Interviewer: The site's most distinctive residue is an arginine on a strand, where the antibody meets both its charge and its long flank. It belongs to our target, a PilZ domain-containing protein from Gammaproteobacteria: MQTTARQYEEKRNFIRMNVDTGITFTKMGGQERHEARCRNLSGAGMLLETKKKLSAGERLRVNIPSDGPNFSPLNATVEVIRVDAIPDLHKFIVGVVIRQIEN

The starting binder is an antibody Fv: VH: EVQLVESGGGLVQPGGSLRLSCAASGFTISKYDMNWVRQAPGKGLEWVGQIDSKVLEGTTHYAESVKGRFTISRDDSKNSLYLQMNSLKTEDTAVYYCARLNTFPKGAKSYWGQGTTVTVSS VL: DIVMTQTPLSLSVTPGQPASISCKSSQSLQILFDINLLNWVLQKPGQSPQRLIYEASNRDSGVPDRFSGSGSGTDFTLKISRVEAEDVGVYYCMQGYSLITFGQGTKLEIK

Here is the predicted structure of the unmutated complex.
């Protein structure tokens, strides 16, 4: 499956503008759904804020719901690059990079 | 247009209780972390506490100086944030601000209310 | 708790001259993608606070370009290239890495 450069650019811009939306994800090979708040994107990257512990190198399937009638939900496979744990809050700030975007 | 409007401040005796309200308009309050910040007369800003967004389970967090005495809550149906203050002390005298600080995500605007004044004195 | 330390606590500046405020945190505020969760907030006399800078170096909408933020990790600086009368107030650094902590504030005055 191949996303055109324009579609990729529009979805990147949509993700950067869709900071108000909670997202869901599952670990590759798993079926349990987890929640995160999507924060800040840079290039093909995403930052997630979640209570689920993750490790660098893990792959996740991410669903970002539509933020308006003219936008499709974004489904992507991402790879965890870094996890910043905030121990007293049982919270993780997770940096991911987008590896594949689905239509 | 986003607005945060605090109310409920007033004069109260030490040991008393007071409940502050913050009415939010122009955004859905449960989608954001919401904060109370206070400022004693002539002093700097002091963080009081936070309630996490609904995605992060609405977990509440408090400054050590108020832990056990203050309780933050949110009513999603009224789009409102509350601060229940019990066992008040004279050092709790301050202007109390309701704020959407948005320290994390990039580019999202932050908003502060105009504040409501709490005076704790005999 | 993350401790935020500002220097100086007071500045008196001739109009048109530069000003610089330092903020140091007790631990790194940097996350992936070189993002630093450090904000600068201004409280003008008689007003509610307002954010000027987010993520260490990004100006909020409507903030004049004479304001610039820099730094990373634990060391951050707010610079005003040419101070104007409207810049009077108290400047706070504020960390957003783990909950919220304000610095002590820096009072800027015109002399």
């Amino acid at each position: 499956m191949q996303t055109t450069a324009r579609q990729y650019e529009e979805k990147r811009n949509f993700i950067r503008m869709n900071v108000d939306t909670g997202i869901t994800f599952t670990k590759m090979g798993g079926q349990e759904r987890h929640e995160a708040r999507c924060r800040n994107l840079s290039g093909a990257g995403m930052l997630l804020e979640t209570k689920k512990k993750l490790s660098a190198g893990e792959r996740l399937r991410v669903n970002i719901p539509s933020d308006g009638p003219n936008f499709s939900p974004l489904n992507a496979t991402v790879e965890v690059i870094r996890v910043d744990a905030i121990p007293d809050l049982h919270k993780f700030i997770v940096g991911v990079v987008i590896r594949q975007i689905e239509n | 247009e986003v607005q945060l409007v605090e109310s409920g401040g007033g004069l109260v005796q030490p040991g008393g209780s007071l409940r502050l309200s913050c009415a939010a308009s122009g955004f859905t309050i449960s989608k954001y972390d919401m904060n109370w910040v206070r400022q004693a007369p002539g002093k700097g800003l002091e963080w009081v506490g936070q309630i996490d967004s609904k995605v992060l389970e609405g977990t509440t967090h408090y400054a050590e100086s108020v832990k056990g005495r203050f309780t933050i809550s949110r009513d999603d149906s009224k789009n409102s944030l509350y601060l229940q203050m019990n066992s008040l002390k004279t050092e709790d005298t301050a202007v109390y601000y309701c704020a959407r600080l948005n320290t994390f995500p990039k580019g999202a605007k932050s908003y502060w209310g105009q504040g409501t004044t709490v005076t704790v004195s005999s | 708790d993350i401790v935020m330390t500002q220097t100086p606590l007071s500045l008196s500046v001739t109009p048109g001259q530069p000003a610089s405020i330092s903020c140091k945190s007790s631990q790194s505020l940097q996350i992936l993608f070189d993002i630093n969760l450090l904000n600068w907030v201004l409280q003008k006399p008689g007003q509610s606070p307002q954010r000027l800078i987010y993520e260490a170096s990004n100006r909020d909408s409507g903030v004049p370009d004479r304001f610039s933020g820099s730094g990373s990790g634990t060391d951050f600086t707010l610079k005003i290239s040419r101070v104007e009368a409207e810049d009077v107030g108290v400047y706070y650094c504020m960390q957003g890495y783990s909950l919220i902590t304000f610095g002590q504030g820096t009072k800027l005055e015109i002399k």

Designer: Every structure and outcome here is a computed prediction, plausible but unmeasured. HC and LC mark the binder's heavy and light chains, each numbered sequentially; unmarked residues are the target's. The reference is the best design so far.

Interviewer: HC Ser53 hydrogen-bonds to Arg37, while LC Glu55 and LC Ser98 only graze the target. Would glutamine, asparagine and leucine in their respective places strengthen the grip?

Designer: No, predicted binding stays roughly where it was, so the reference stands. HC Gln53 rests against Arg37 and LC Leu98 against Leu89, but HC Asp33 loses its salt bridge to Arg37, perhaps cancelling the gains.

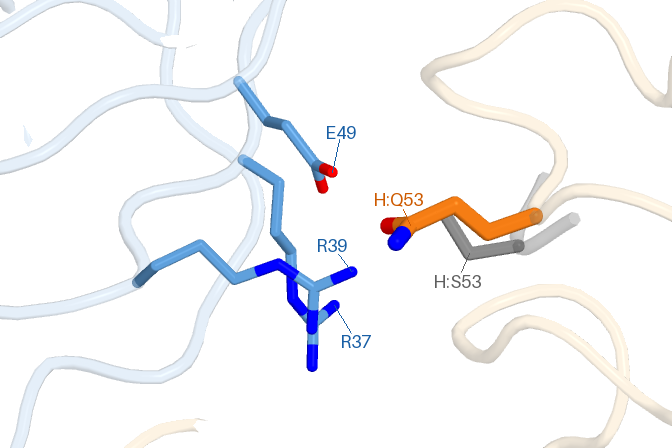
Glutamine in place of HC Ser53 near Arg37, with the old side chain gray, the new orange and target residues blue. Throughout, dashed lines are the polar contacts of just the one model drawn; the discussion ignores those that don't recur across predictions.

Interviewer: Could isoleucine in place of HC Val55, which lies against Glu35, Ala36 and Arg37, weaken the interaction?

Designer: Yes, it is predicted to. Isoleucine only skims that surface, so its shape may fit poorly.

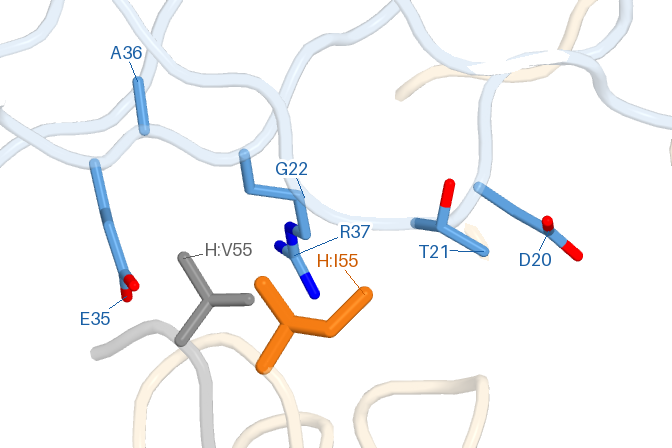
Isoleucine in place of HC Val55, near Glu35 and Ala36.

Interviewer: Take arginine in place of HC Lys106, methionine for HC Lys109, leucine for LC Ile31 and alanine for LC Phe33. Both original LC residues touch Leu47; the lysines make little contact. Should this mutant bind worse?

Designer: Yes, far worse in prediction, with no reliable pose to show which mutation is responsible.

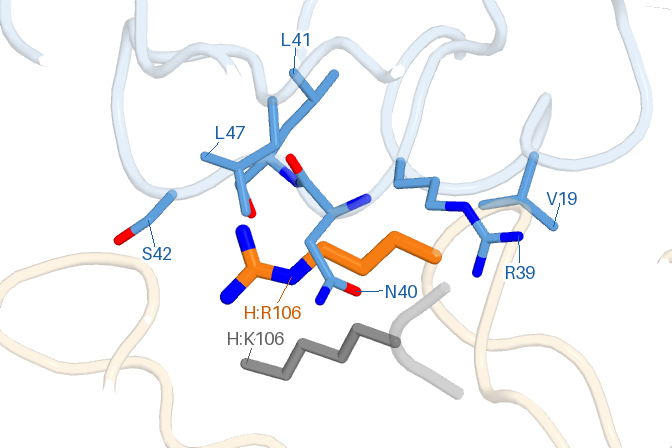
Arginine in place of HC Lys106, overlaid on the earlier pose near Val19 and Asn40.

Interviewer: Consider glutamine in place of HC Ser53, aspartates for HC Leu56 and HC Phe104, and tryptophan for LC Gln30. The originals contact Arg37, Glu49, Arg39 and Arg82, respectively. Better or worse?

Designer: Much worse; predicted binding drops and the placement becomes uncertain. Acids near Glu49 may be repelled, though no mutation is isolated.

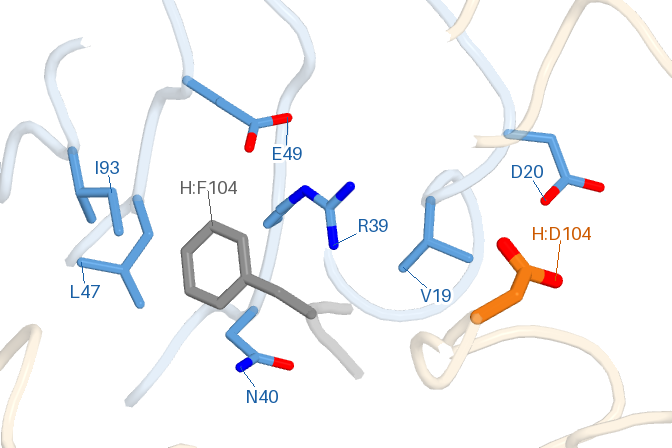
Aspartate in place of HC Phe104, overlaid on the earlier pose near Arg39 and Leu47.

Interviewer: Would isoleucine in place of LC Phe33, which covers Gly45, Leu47 and Val97, strengthen the grip?

Designer: No, the modelled grip weakens sharply, leaving no dependable pose. A side chain branching near the backbone may sit badly here.

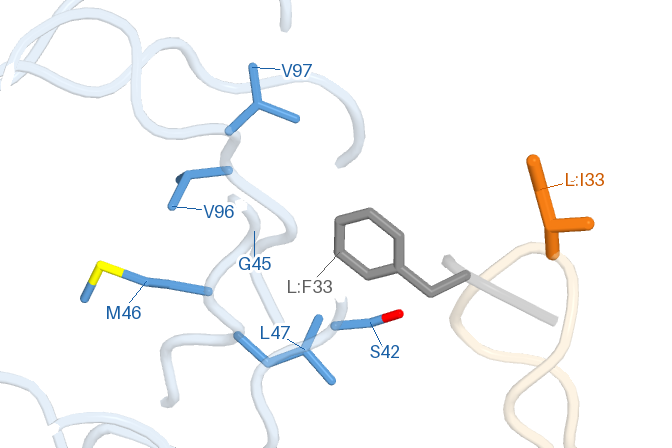
Isoleucine in place of LC Phe33, overlaid on the earlier pose near Leu47 and Val97.

Interviewer: Now proline in place of HC Val55, tryptophan for HC Phe104, tyrosine for LC Leu37 and aspartate for LC Leu99. LC Leu37 has no steady partner; the others touch Ala36, Arg39 and Leu89, respectively. Could these weaken the interaction?

Designer: Yes, the expected loss is large. No trustworthy contacts remain to explain it.

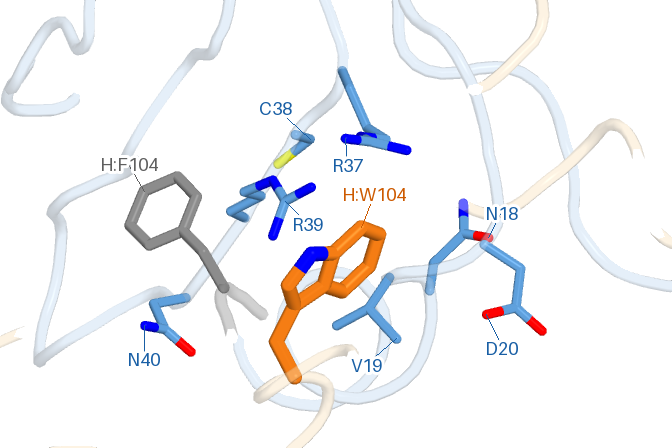
Tryptophan in place of HC Phe104, overlaid on the earlier pose near Arg37 and Arg39.

Interviewer: LC Leu32 sits against Ile81, Arg82 and Gly95. Should a mutant with asparagine in its place bind worse?

Designer: No, it is predicted to bind better and becomes the reference. Asparagine still nestles against Arg82 and Gly95, reaches Leu47, and hydrogen-bonds to Asp84 and the Arg82 backbone. Its amide probably satisfies polar groups that leucine cannot.

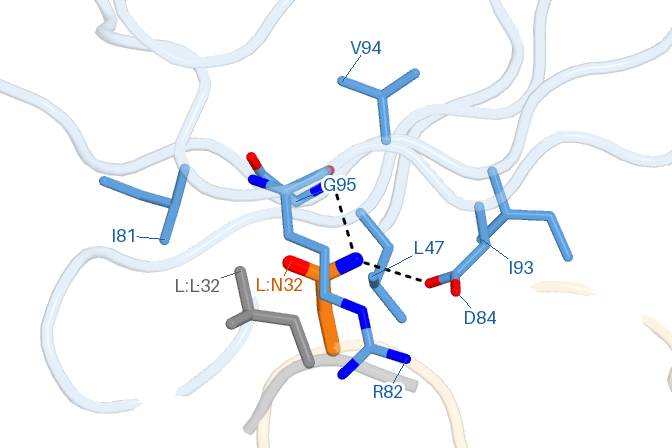
Asparagine in place of LC Leu32, near Arg82 and Asp84.

Interviewer: Suppose I order aspartate in place of HC Thr59, glutamine for HC Lys106, histidine for LC Ile31 and leucine back for LC Asn32. The first two positions contact Lys51 and Arg39, the others Asp84. Better or worse?

Designer: Worse; computed binding drops, although HC Asp59 forms a salt bridge with Lys51 and LC His31 hydrogen-bonds to Asp84. Losing the asparagine's bonds plausibly contributes.

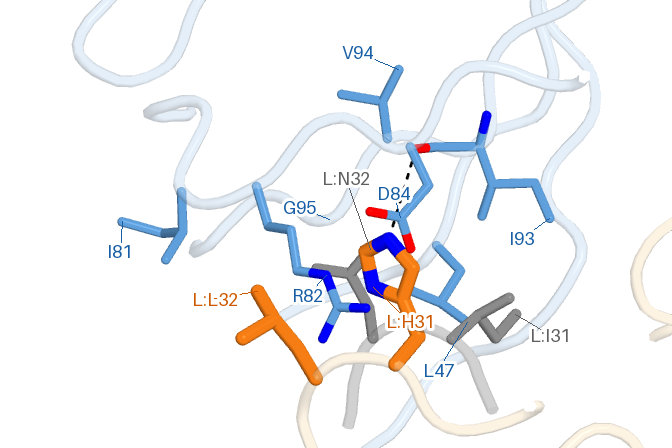
Leucine in place of LC Asn32 and histidine for LC Ile31, near Asp84.

Interviewer: Would phenylalanine in place of HC Lys106, which leans on Arg39, strengthen the grip?

Designer: No, predicted binding hardly moves, and the reference stays. The ring meets Arg39 and Leu47, but the added contact brings no clear benefit.

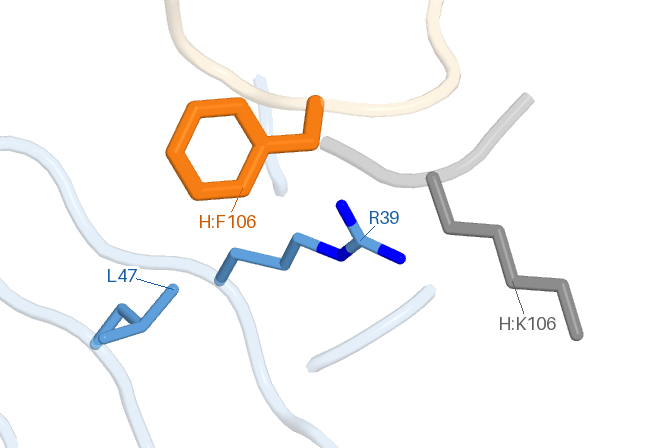
Phenylalanine in place of HC Lys106 near Arg39 and Leu47, with the old binder overlaid on the new pose.

Interviewer: Could that mutation weaken the interaction alongside tyrosine in place of LC Ile31 and leucine for LC Asn32, which both contact Leu47 and Asp84?

Designer: Yes, severely, by prediction, and no convincing pose emerges. Removing the asparagine's hydrogen bonds may be part of it.

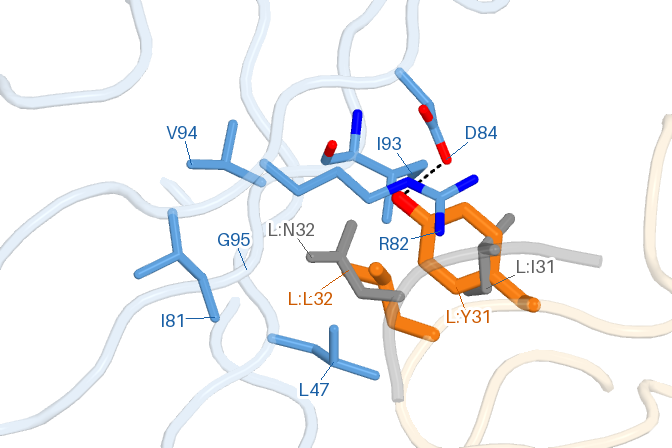
Leucine in place of LC Asn32 and tyrosine for LC Ile31, near Leu47 and Asp84.

Interviewer: Next come glutamine in place of HC Lys31, histidine for LC Ile31, tyrosine for LC Phe33 and methionine for LC Leu37. The middle two positions press on Leu47; the others graze the target. Should this bind worse?

Designer: Yes, it is expected to be far worse than the reference. The structure is too uncertain to say why.

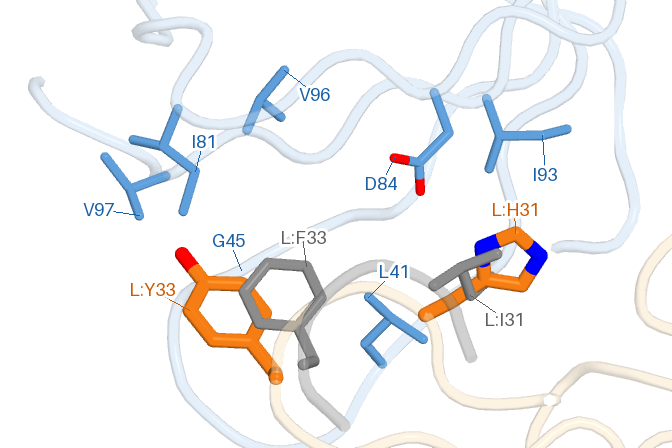
Tyrosine in place of LC Phe33 and histidine for LC Ile31, near Leu41 and Asp84.

Interviewer: What about glutamate in place of HC Ser53, threonine for HC Leu56, lysine for LC Ile31 and tyrosine for LC Asn32? The serine brushes Arg37, the leucine touches Glu49, and the LC pair meets Asp84. Better or worse?

Designer: Worse; modelled binding falls steeply, without a settled pose. Tyrosine may be too bulky to reproduce the asparagine's bonds, among other possible causes.

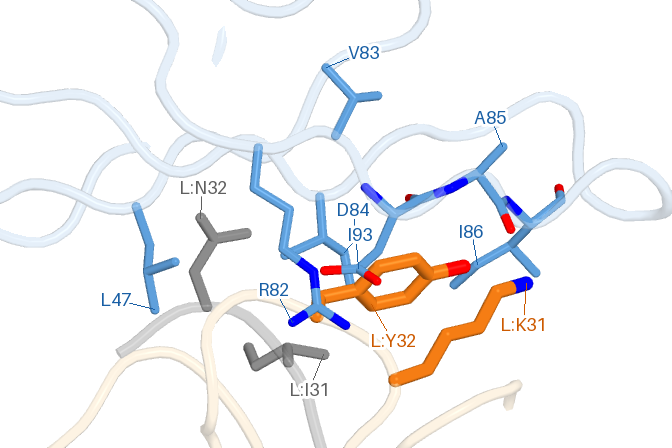
Tyrosine in place of LC Asn32 and lysine for LC Ile31, overlaid on the earlier pose near Asp84.

Interviewer: LC Ile31 touches Leu47 and LC Ile35 touches Leu41. Would serine and leucine in their places strengthen the grip, with aspartate for HC Glu57 and phenylalanine for LC Tyr97, both marginal contacts?

Designer: No, the predicted grip is much weaker. Lost hydrophobic contact could contribute, but the pose is unresolved.

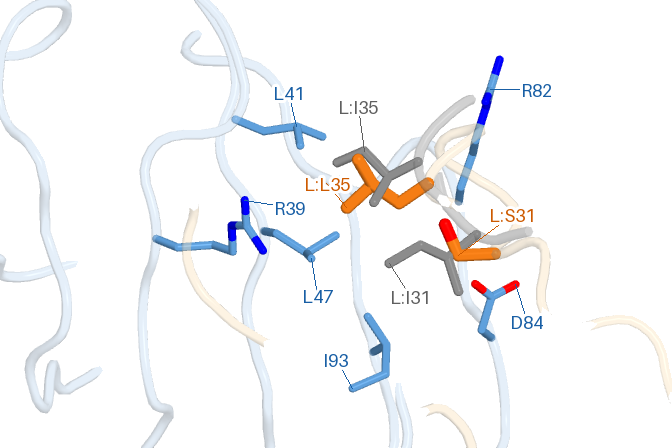
Serine in place of LC Ile31 and leucine for LC Ile35, near Leu41 and Leu47.

Interviewer: Take leucines in place of HC Tyr32 and HC Pro105, both contacting Asp20; tyrosine for HC Val55, beside Glu35 and Ala36; and aspartate for LC Phe33, against Leu41 and Leu47. Could these weaken the interaction?

Designer: Unlikely; they are predicted to strengthen it, and all four enter the reference. LC Asp33 forms a salt bridge with Arg82, HC Tyr55 extends to Gly22 and Arg37, and the leucines make only glancing contact. The charge pair and broader ring may help, but neither is tested alone.

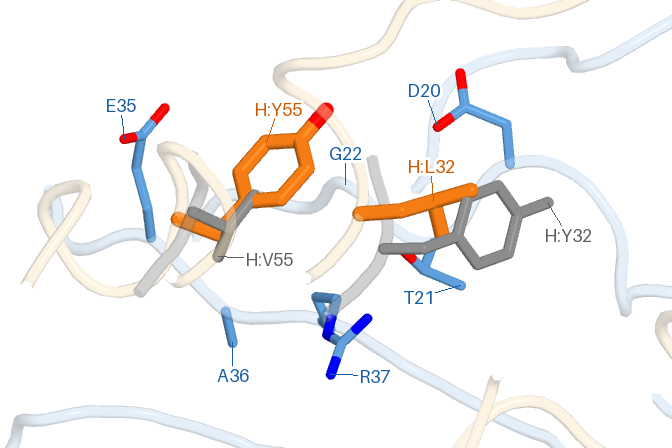
Tyrosine in place of HC Val55 and leucine for HC Tyr32, near Gly22 and Arg37.

Interviewer: HC Lys106 lies against the similarly charged Arg39. Should phenylalanine in its place bind worse, together with glutamine for LC Leu37 and proline for LC Ile100, which lack steady contacts?

Designer: No, predicted binding improves, and all three carry forward. The ring keeps the Arg39 contact, presumably without repulsion, while the other two stay off the target. Yet phenylalanine alone is neutral in the earlier reference, so its companions or the changed background may matter.

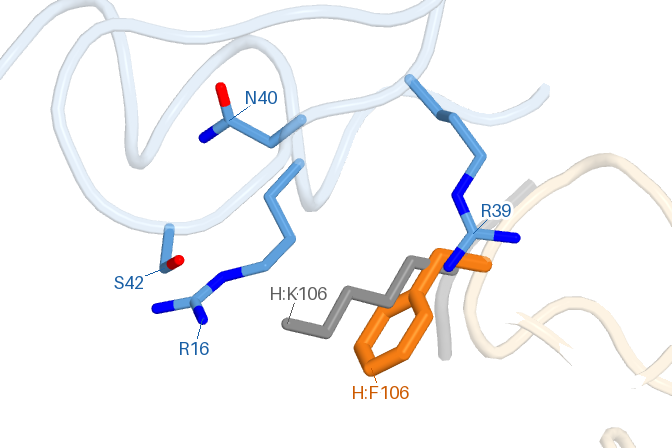
Phenylalanine in place of HC Lys106, near Arg39.

Interviewer: LC Ile31 now only brushes Leu47, Asp84 and Ile93. Is tyrosine in its place better or worse?

Designer: Neither; computed binding is about the same, so isoleucine stays. Tyrosine lies against Leu47, Ile86 and Ile93, but HC Phe104 loses its backbone hydrogen bond to Arg39, possibly an even trade.

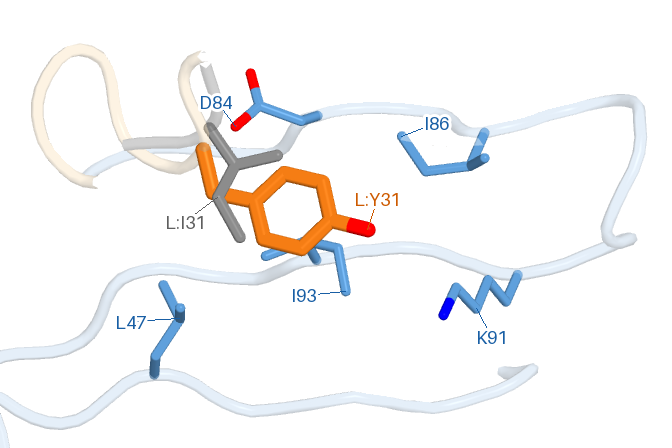
Tyrosine in place of LC Ile31, near Leu47, Ile86 and Ile93.

Interviewer: HC Phe104 spans Arg37, Arg39, Leu47, Glu49 and Ile93. Would leucine in its place strengthen the grip, with glutamate for the unengaged HC Ala108 and proline for LC Leu99, which touches Asp88 and Leu89?

Designer: No, the modelled grip weakens. Leucine reaches only Lys91 and Ile93, and glutamate approaches the like-charged Asp20; either could hurt. Proline retains both partners.

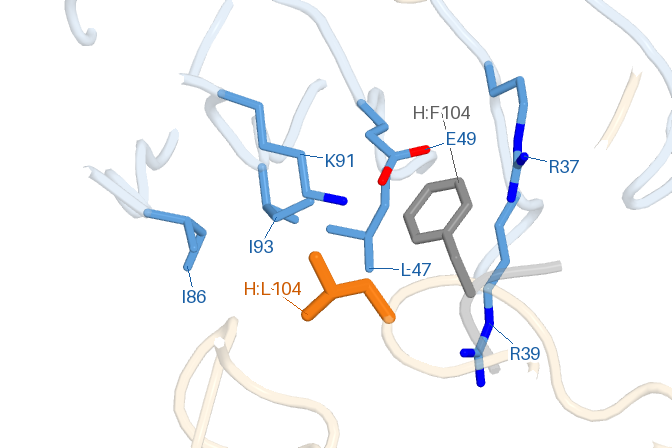
Leucine in place of HC Phe104, near Lys91 and Ile93.

Interviewer: Could glutamine in place of HC Asp33, which forms a salt bridge with Arg37 but sits near Glu49, weaken the interaction?

Designer: Yes, the predicted loss is large. Glutamine merely grazes Lys91, and HC Phe104 also loses contact with Arg37. The salt bridge apparently outweighs any repulsion from Glu49.

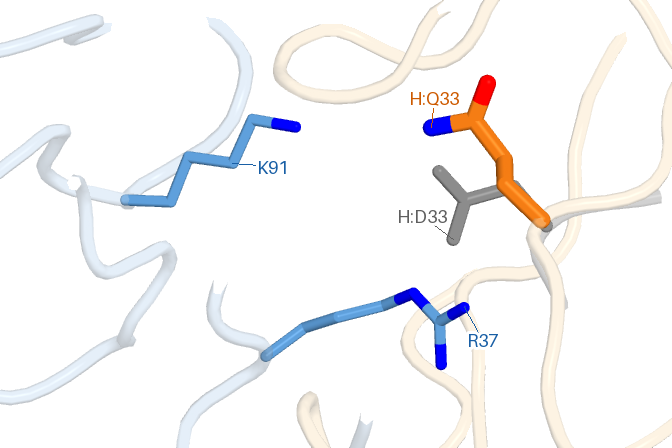
Glutamine in place of HC Asp33, near Arg37 and Lys91.

Interviewer: Which design comes out best?

Designer: The one with HC Leu32, Tyr55, Leu105 and Phe106, plus LC Asn32, Asp33, Gln37 and Pro100. It is predicted to bind far better than the start: VH: EVQLVESGGGLVQPGGSLRLSCAASGFTISKLDMNWVRQAPGKGLEWVGQIDSKYLEGTTHYAESVKGRFTISRDDSKNSLYLQMNSLKTEDTAVYYCARLNTFLFGAKSYWGQGTTVTVSS VL: DIVMTQTPLSLSVTPGQPASISCKSSQSLQINDDINQLNWVLQKPGQSPQRLIYEASNRDSGVPDRFSGSGSGTDFTLKISRVEAEDVGVYYCMQGYSLPTFGQGTKLEIK

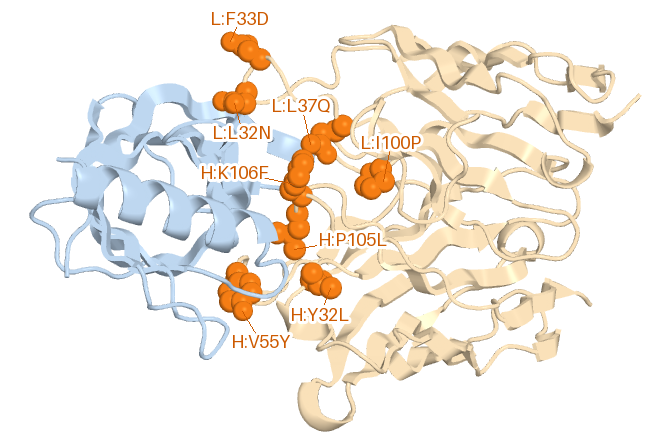
The final complex, target pale blue and binder pale orange, with changed side chains as orange spheres.

Interviewer: What does this target want from a binder?

Designer: The predictions most clearly favor an acid at HC 33 facing Arg37 and a small amide at LC 32 beside Asp84. With less direct evidence, they favor an acid at LC 33 for Arg82, aromatic rings at HC 55, 104 and 106 along Arg37 and Arg39, and nonpolar contact from LC 99 to Leu89.

They argue against neutralizing HC Asp33, restoring leucine at LC 32, or putting isoleucine at HC 55 or LC 33. Every mutant replacing HC Phe104 also fares worse, though always with other mutations. On these strands, matching shape and polar partners appears to matter more than simply staying hydrophobic.